Nanobody mutations against a bacterial DUF2188 domain

The surface at issue on this bacterial DUF2188 domain-containing protein takes in one side of a helix, the strands beside it and parts of the connecting loops. The binder is a nanobody (VHH) of 116 residues. All structures and outcomes here are computed, and none has been tested at the bench.

Target sequence: MNRKVYDIAKGHDGEWKGTLRGASRPSVSAPTKAQALERTVEIAKNASLSQVVIHKENGVIQNERTYGADPRRFPG

Starting binder: QVQLQESGGGLVQPGGSLRLSCAASGDISKFFLLGWYRQSPGKQRELVATIDNDGETDHVYSVKGRFTISRENAKNAWYLQMNSLKPEDTGVYYCHAWDYDFRSSWGQGTQVTVSS

Backbone model:
Amino acid sequence: MNRKVYDIAKGHDGEWKGTLRGASRPSVSAPTKAQALERTVEIAKNASLSQVVIHKENGVIQNERTYGADPRRFPG
Amino acid sequence: QVQLQESGGGLVQPGGSLRLSCAASGDISKFFLLGWYRQSPGKQRELVATIDNDGETDHVYSVKGRFTISRENAKNAWYLQMNSLKPEDTGVYYCHAWDYDFRSSWGQGTQVTVSS
């Protein structure tokens, strides 16, 4: 339950944001999707359990990746 | 492991054109985001452009309208068409890809020099 989830999406100001779900402000703001992805992944890898969800401009999820160990995700 | 190799760099006059190619040793459909980066002497490597599996492209402001990224899945390759080159475009250009596990693959780089 304690997984940090970051959404990477294009904001209204035209910049790409990496935002921790539940946060009022993004952790990352960058001019391009790739730059936002690079910085957000770096942050997510430093957490004990995290997920990065990347969105296209139209909002559709493009890809996602979980970092770290989630005990509820490893039944063995 | 997929290996990436750039080609097409060289010396060109201001206003000239070059086309960079990135050849992958394997199927590029395993990547969700393909790109080009560059590094000028004494500076950090910076993004130039990206293209995804749906053909959606993004270019940094400094190259918009002059550079065009494209891809050719059948040849496991992607390209950077560089027009109206300026001395500030000088640097080592790297191709890059994100796979679906968010792992990065990098080429070794090709030198582009824009000088009179």

Numbering runs sequentially along each chain and follows no antibody scheme. Each variant is made from, and compared with, the best design so far, called the incumbent. The first incumbent is the starting binder, which the model cannot place on the target with confidence.

W98R/D101G, both in CDR3, probably impairs binding. The pair trades an aromatic ring for a positive charge and an acid for flexible glycine. Neither binder has a reliable pose, so no contact accounts for the decline, and the starting design stays.

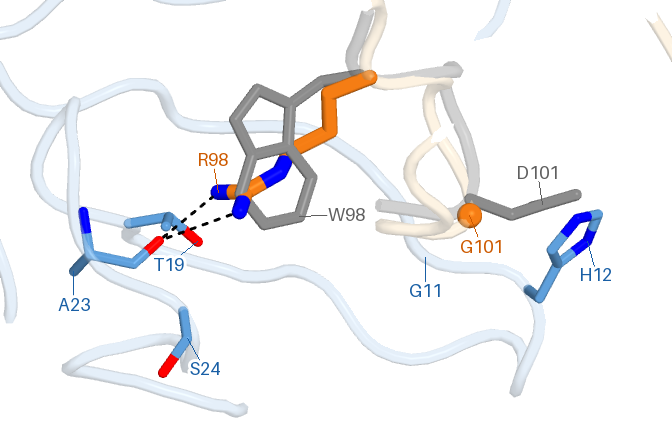
W98R/D101G near target G11, H12, T19, A23 and S24, with the old binder laid onto the new pose; old side chains are gray, new ones orange and target residues blue. Dashes in these pictures mark polar contacts in a single prediction; the text counts only contacts that most of the models share.

The N53S/Y100R variant brings no predicted gain or loss. It shortens a polar side chain in CDR2 and replaces a CDR3 tyrosine with arginine. Placement stays uncertain, so the tie says little about either position, and the pair is not kept.

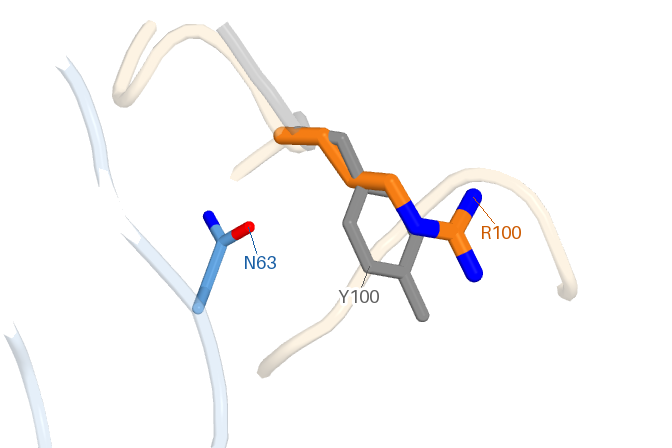
Y100R beside target N63.

The binder bearing E56D in CDR2 performs like the incumbent in the prediction. Aspartate keeps the negative charge on a shorter side chain. The binder still finds no definite site, and E56 is retained.

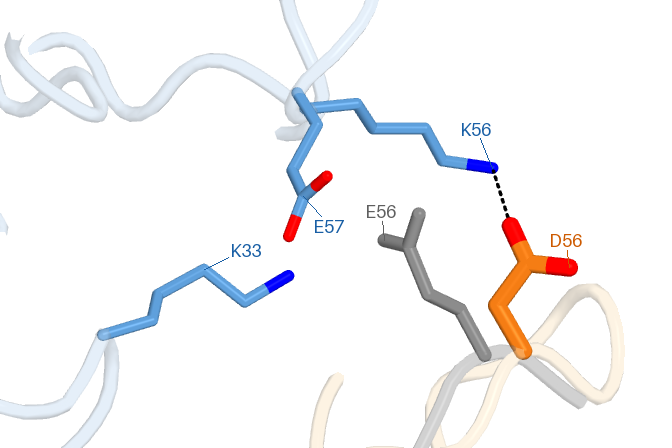
E56D with target K33, K56 and E57.

In this model, L33P in CDR1 appears to leave the binder worse at binding the target. Proline restricts the backbone and removes both an amide hydrogen and leucine's projecting side chain. Any of these could matter, but there are no dependable contacts to decide among them. L33 stays.

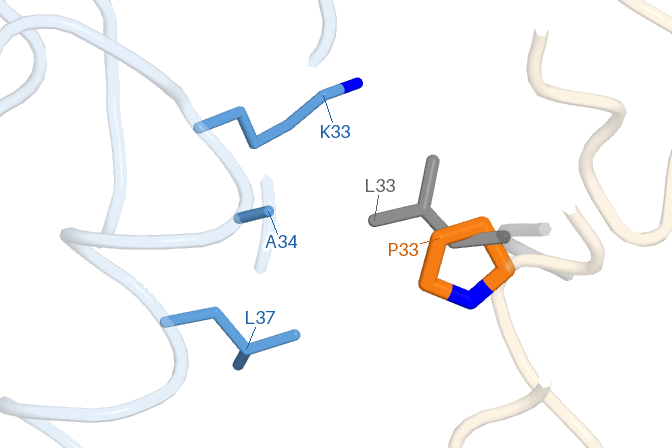
L33P with target K33, A34 and L37.

For binding to the target, D54L in CDR2 is predicted to be detrimental. A hydrophobic side chain of similar size replaces the acid. This suggests that the aspartate is useful, although neither pose is trustworthy enough to show how. D54 stays.

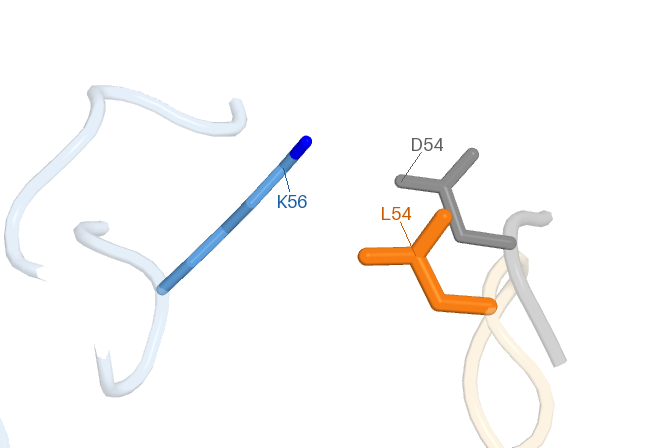
D54L beside target K56.

The binder is changed by W98H/F102W, and the predicted result is impairment. One CDR3 ring becomes smaller and more polar while another grows. The binding mode remains unresolved and the blame cannot be divided, so both mutations are set aside.

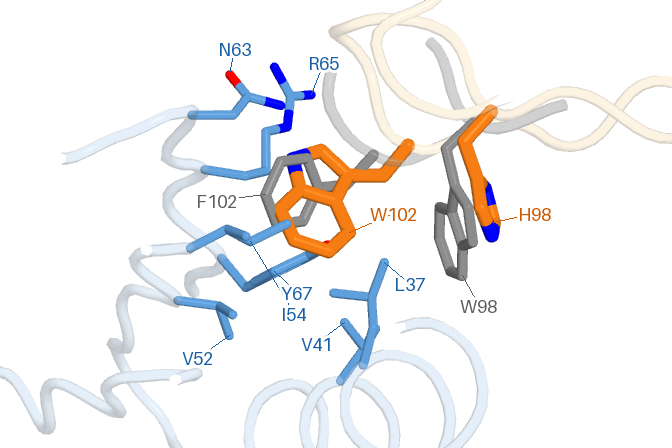
W98H/F102W with target L37, V41, V52, I54, N63, R65 and Y67.

L33I/F102L probably makes no difference to binding. Both the CDR1 and CDR3 positions remain hydrophobic, though the second loses its ring. These mild changes do not settle the binder on a site, and neither is carried forward.

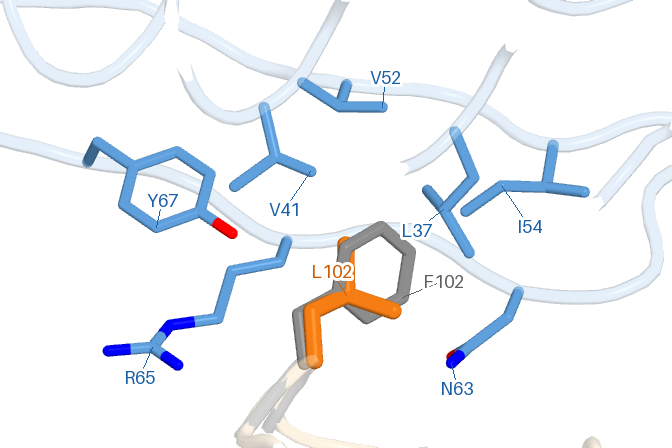
F102L with target L37, V41, V52, I54, N63, R65 and Y67.

The F32Q/F102N variant is expected to bind worse and is dropped. Phenylalanines in CDR1 and CDR3 both become polar amides. Losing hydrophobic surface is a plausible cause, but without a credible pose it cannot be traced to any contact.

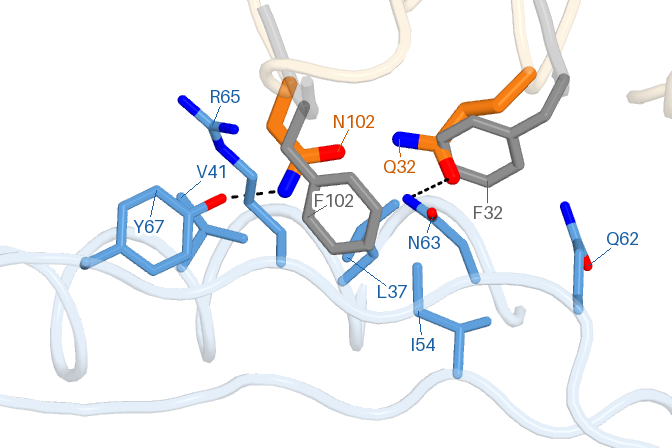
F32Q/F102N with target L37, V41, I54, Q62, N63, R65 and Y67.

The binder bearing T50N/F102W far outperforms the incumbent in predicted binding and takes its place. A confident pose now emerges. In CDR2, N50 rests against target A34 and hydrogen-bonds to the backbone of target K33 and A34, at the start of the helix. In CDR3, W102 lies across target L37 and V41 on the helix and I54, N63, E64 and R65 on the strands, with a hydrogen bond to the E64 backbone.

Tryptophan seems well suited to this spot, offering a broad ring for the hydrophobic side chains and an NH for the backbone. Still, neither mutation can take sole credit, and F102W was also part of a losing variant when paired with W98H.

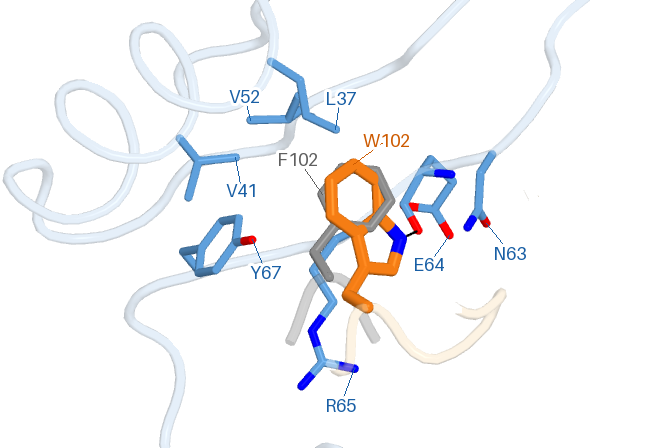
F102W with target L37, V41, V52, N63, E64, R65 and Y67.

In this model, E56D/W102F appears to leave the binder much worse at binding, and it is rejected. Binder D56, like the glutamate before it, sits near the like charge of target E57, but no longer packs against it. Binder F102 covers much of the same patch as tryptophan and reaches target V52, yet loses target I54 and the hydrogen bond to the E64 backbone. A new contact between binder W98 and target E38 does not compensate. The smaller ring, which has no hydrogen-bond donor, is the likelier culprit, although the earlier tie for E56D came from a binder with no settled pose.

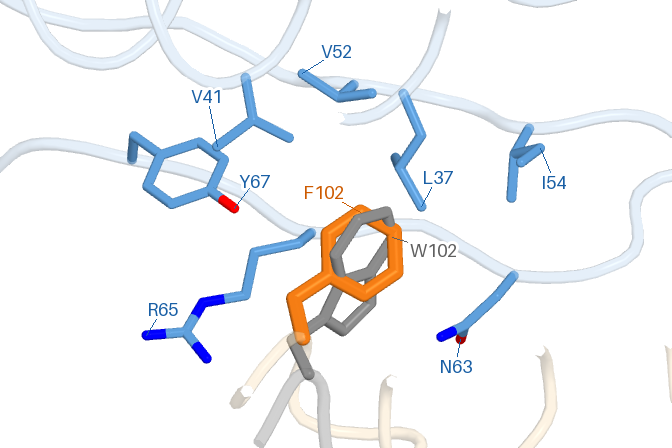
W102F with target L37, V41, V52, I54, N63, R65 and Y67.

For predicted binding, E56H/D101W is strongly detrimental. In the incumbent, binder E56 lies against target E57 and binder D101 only grazes target R65. Removing an acid from beside another acid might be expected to help, yet the variant has no reliable pose. The bulky tryptophan may disturb CDR3 next to W102, but the contacts do not settle the cause. The incumbent stands.

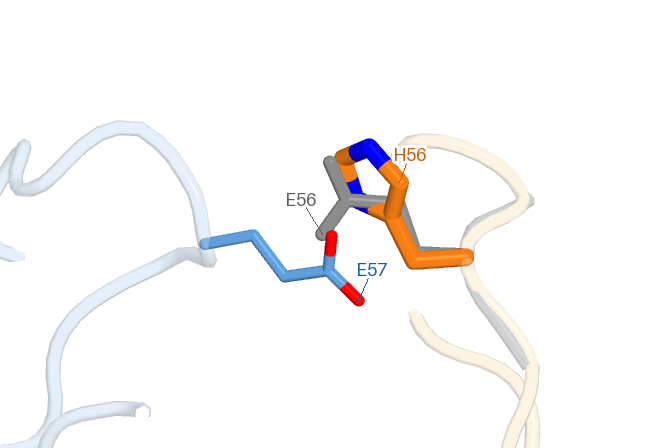
E56H beside target E57, with the variant laid onto the earlier design's pose.

The binder is changed by N50T/D58E, both in CDR2. What follows in the model is severe impairment, and the pair is discarded. The incumbent's N50 bonds to the backbone at the start of the target helix. Its D58 forms a salt bridge with target K10, hydrogen-bonds to target W16 and the K33 backbone, and packs against W16 and T32, though it also lies near the acidic target E57. The variant cannot be placed with confidence. Threonine is shorter than asparagine and glutamate longer than aspartate, which suggests that reach matters at one or both positions.

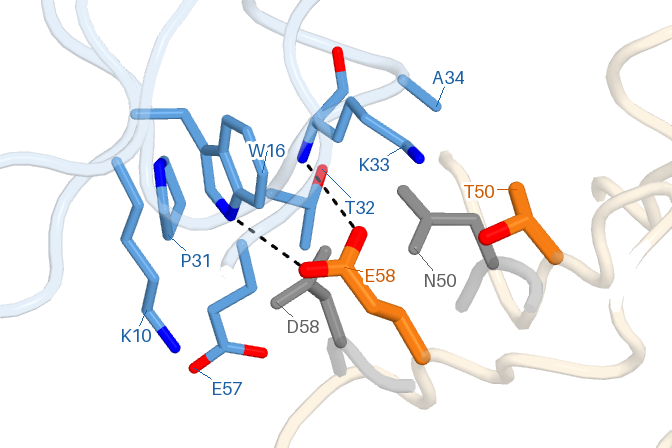
N50T/D58E with target K10, W16, P31, T32, K33, A34 and E57.

N50I/Y100E probably impairs binding severely, and is not kept. Isoleucine cannot reproduce the side-chain hydrogen bonding of binder N50 to the target helix. Binder Y100 bonds to target N63 through its backbone, which glutamate could do in principle, though the added charge might alter CDR3. The pose becomes uncertain again, consistent with a need for N50 but not isolating it.

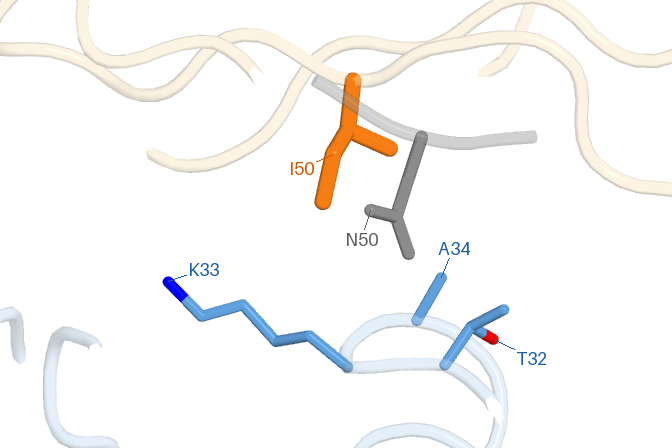
N50I with target T32, K33 and A34.

The F32D variant is predicted to bind far worse and is dropped. In CDR1, F32 packs against target L37, I54, Q62 and N63, and its backbone hydrogen-bonds to Q62. With aspartate, no dependable pose remains. Since this is a single mutation, the loss belongs to this position. The likely reason is that a small charged group cannot cover the target's leucine and isoleucine and is costly to bury beside them.

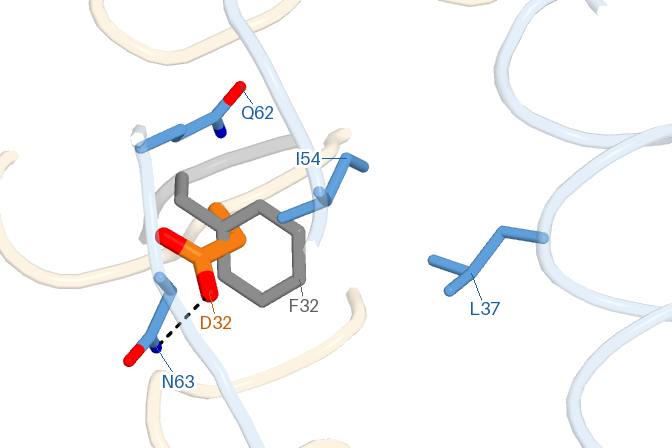
F32D with target L37, I54, Q62 and N63.

The binder bearing F32I/E56Y outperforms the incumbent in the prediction and replaces it. Binder I32 keeps the packing on target I54 and N63 and the backbone bond to Q62, while giving up target L37, which binder L33 now touches. Binder Y56 removes the like-charge pairing with target E57, packs against target W16, K33 and E57, and hydrogen-bonds to K10 and W16.

Elsewhere, binder D52 gains packing on target K33, and binder W98 on target V41. Binder framework residue Y37 loses its hold on target E38, and binder N50 loses its bond to the target K33 backbone. The tyrosine at 56 offers the more obvious explanation for the gain, but the two mutations are not tested separately.

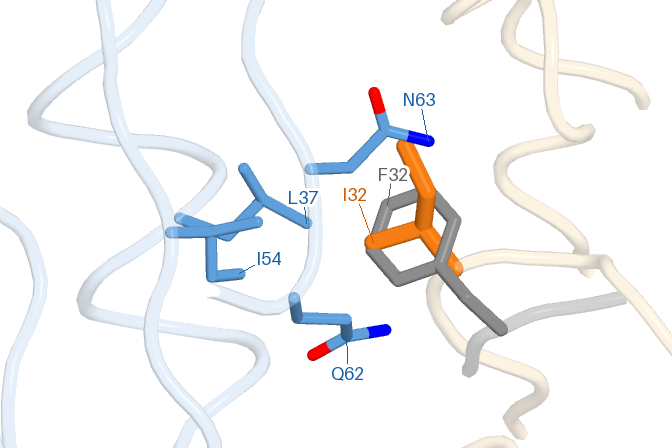
F32I with target L37, I54, Q62 and N63.

In this model, L33E/Y56A appears to leave the binder far worse at binding, so the incumbent stays. Binder L33 rests on target K33, A34 and L37, and glutamate would bring a charge to that largely nonpolar contact. Alanine at binder position 56 lacks both the ring and the hydroxyl that engage target W16 and K10. Either change could explain why the model no longer settles on a pose.

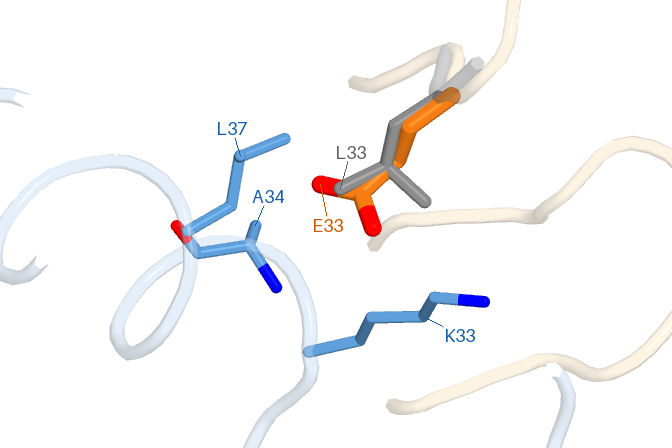
L33E with target K33, A34 and L37, with the variant laid onto the earlier design's pose.

For binding to the target, D58L/W102I is computed to be highly detrimental, and it is rejected. In this incumbent, binder D58 packs on target T32 and hydrogen-bonds to the K33 backbone, a bond that a leucine side chain cannot make. Binder W102 spans target L37, V41, V52, I54 and the stretch from N63 to R65, more than isoleucine is likely to cover. No reliable placement survives, and the share of each mutation is unknown.

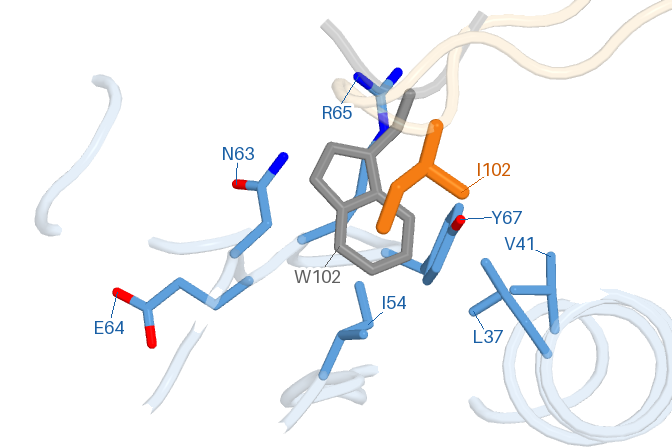
W102I with target L37, V41, I54, N63, E64, R65 and Y67.

The binder is changed by K30N in CDR1. What follows for predicted binding is enhancement, and the variant becomes the incumbent. Neither lysine nor asparagine makes a lasting contact with the target here. Elsewhere, binder Y37 regains its packing and hydrogen bond with target E38, and the binder Y100 backbone bonds to target N63 again, while a backbone bond from binder D101 to target R65 disappears. The effect seems indirect, perhaps through loop shape or overall charge, and the contacts do not reveal the mechanism.

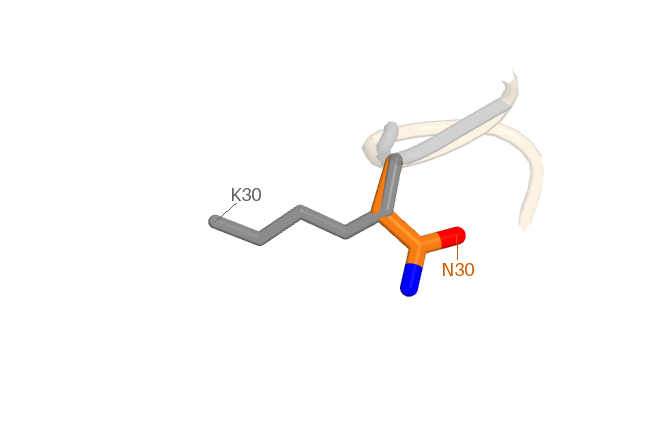
K30N, with no target residue close enough to be drawn.

I32L/D54W probably impairs binding greatly, and is set aside. Binder I32 packs on target I54 and N63, and leucine would keep its hydrophobic character with a different branching. Binder D54 packs against target K56 and forms a salt bridge with it, which tryptophan cannot do. The variant has no trustworthy pose. Loss of the acid is the more likely cause, given that D54L alone also fared worse, but a poor fit for leucine is not excluded.

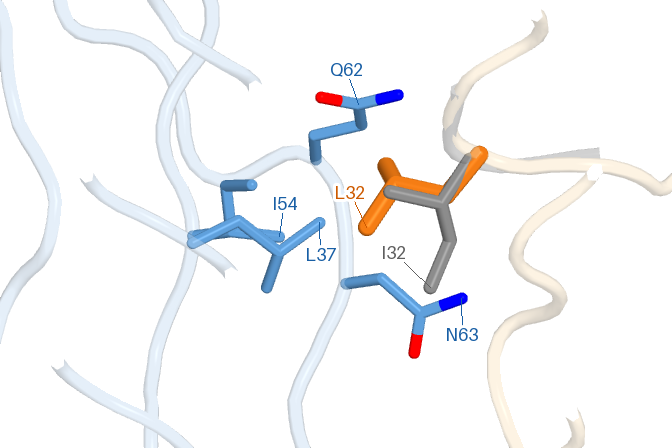
I32L with target L37, I54, Q62 and N63, with the variant laid onto the earlier design's pose.

The best design overall is K30N/F32I/T50N/E56Y/F102W. It is predicted to bind far better than the starting nanobody, and its interface is modelled with confidence.

Final binder: QVQLQESGGGLVQPGGSLRLSCAASGDISNFILLGWYRQSPGKQRELVANIDNDGYTDHVYSVKGRFTISRENAKNAWYLQMNSLKPEDTGVYYCHAWDYDWRSSWGQGTQVTVSS

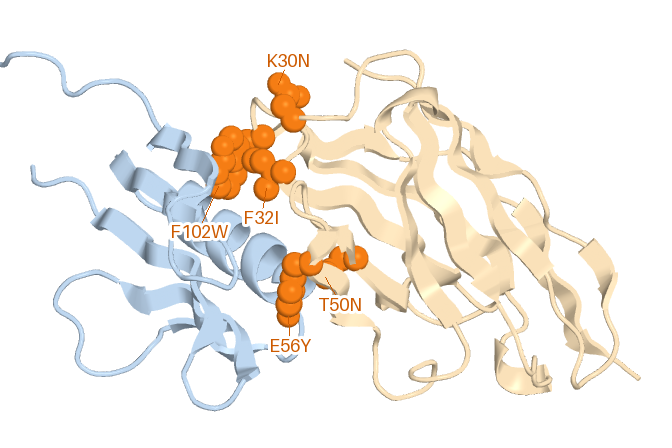
The whole final complex, with the target pale blue, the binder pale orange and the side chains that differ from the start as orange spheres.

The predictions favor a binder that covers the hydrophobic patch between the target's helix and strands, formed by L37, V41, V52 and I54. Tryptophan at binder position 102 spans this patch and hydrogen-bonds to target N63 and the E64 backbone. Around it, binder W98 and L33 lie against the helix, and position 32 needs a hydrophobic side chain, with isoleucine and phenylalanine both appearing in well-placed designs.

Around that core, the predictions favor polar groups with the right reach. Binder N50 and D58 bond to the backbone at the start of the target helix, binder D52 and D54 pair with target K33 and K56, and binder Y56 engages target K10 and W16 without setting an acid beside E57. Binder N53 bonds to target Q62, while framework Y37 and L47 extend the contact along the helix. Asparagine is preferred to lysine at binder position 30, although it makes no steady contact.

The clearest things to avoid, each from a single mutation, are aspartate at binder position 32 and, in the starting background, proline at 33 and leucine at 54. The paired mutations also argue, less directly, against shrinking W102 or Y56, charging L33, or replacing W98, N50 or D58.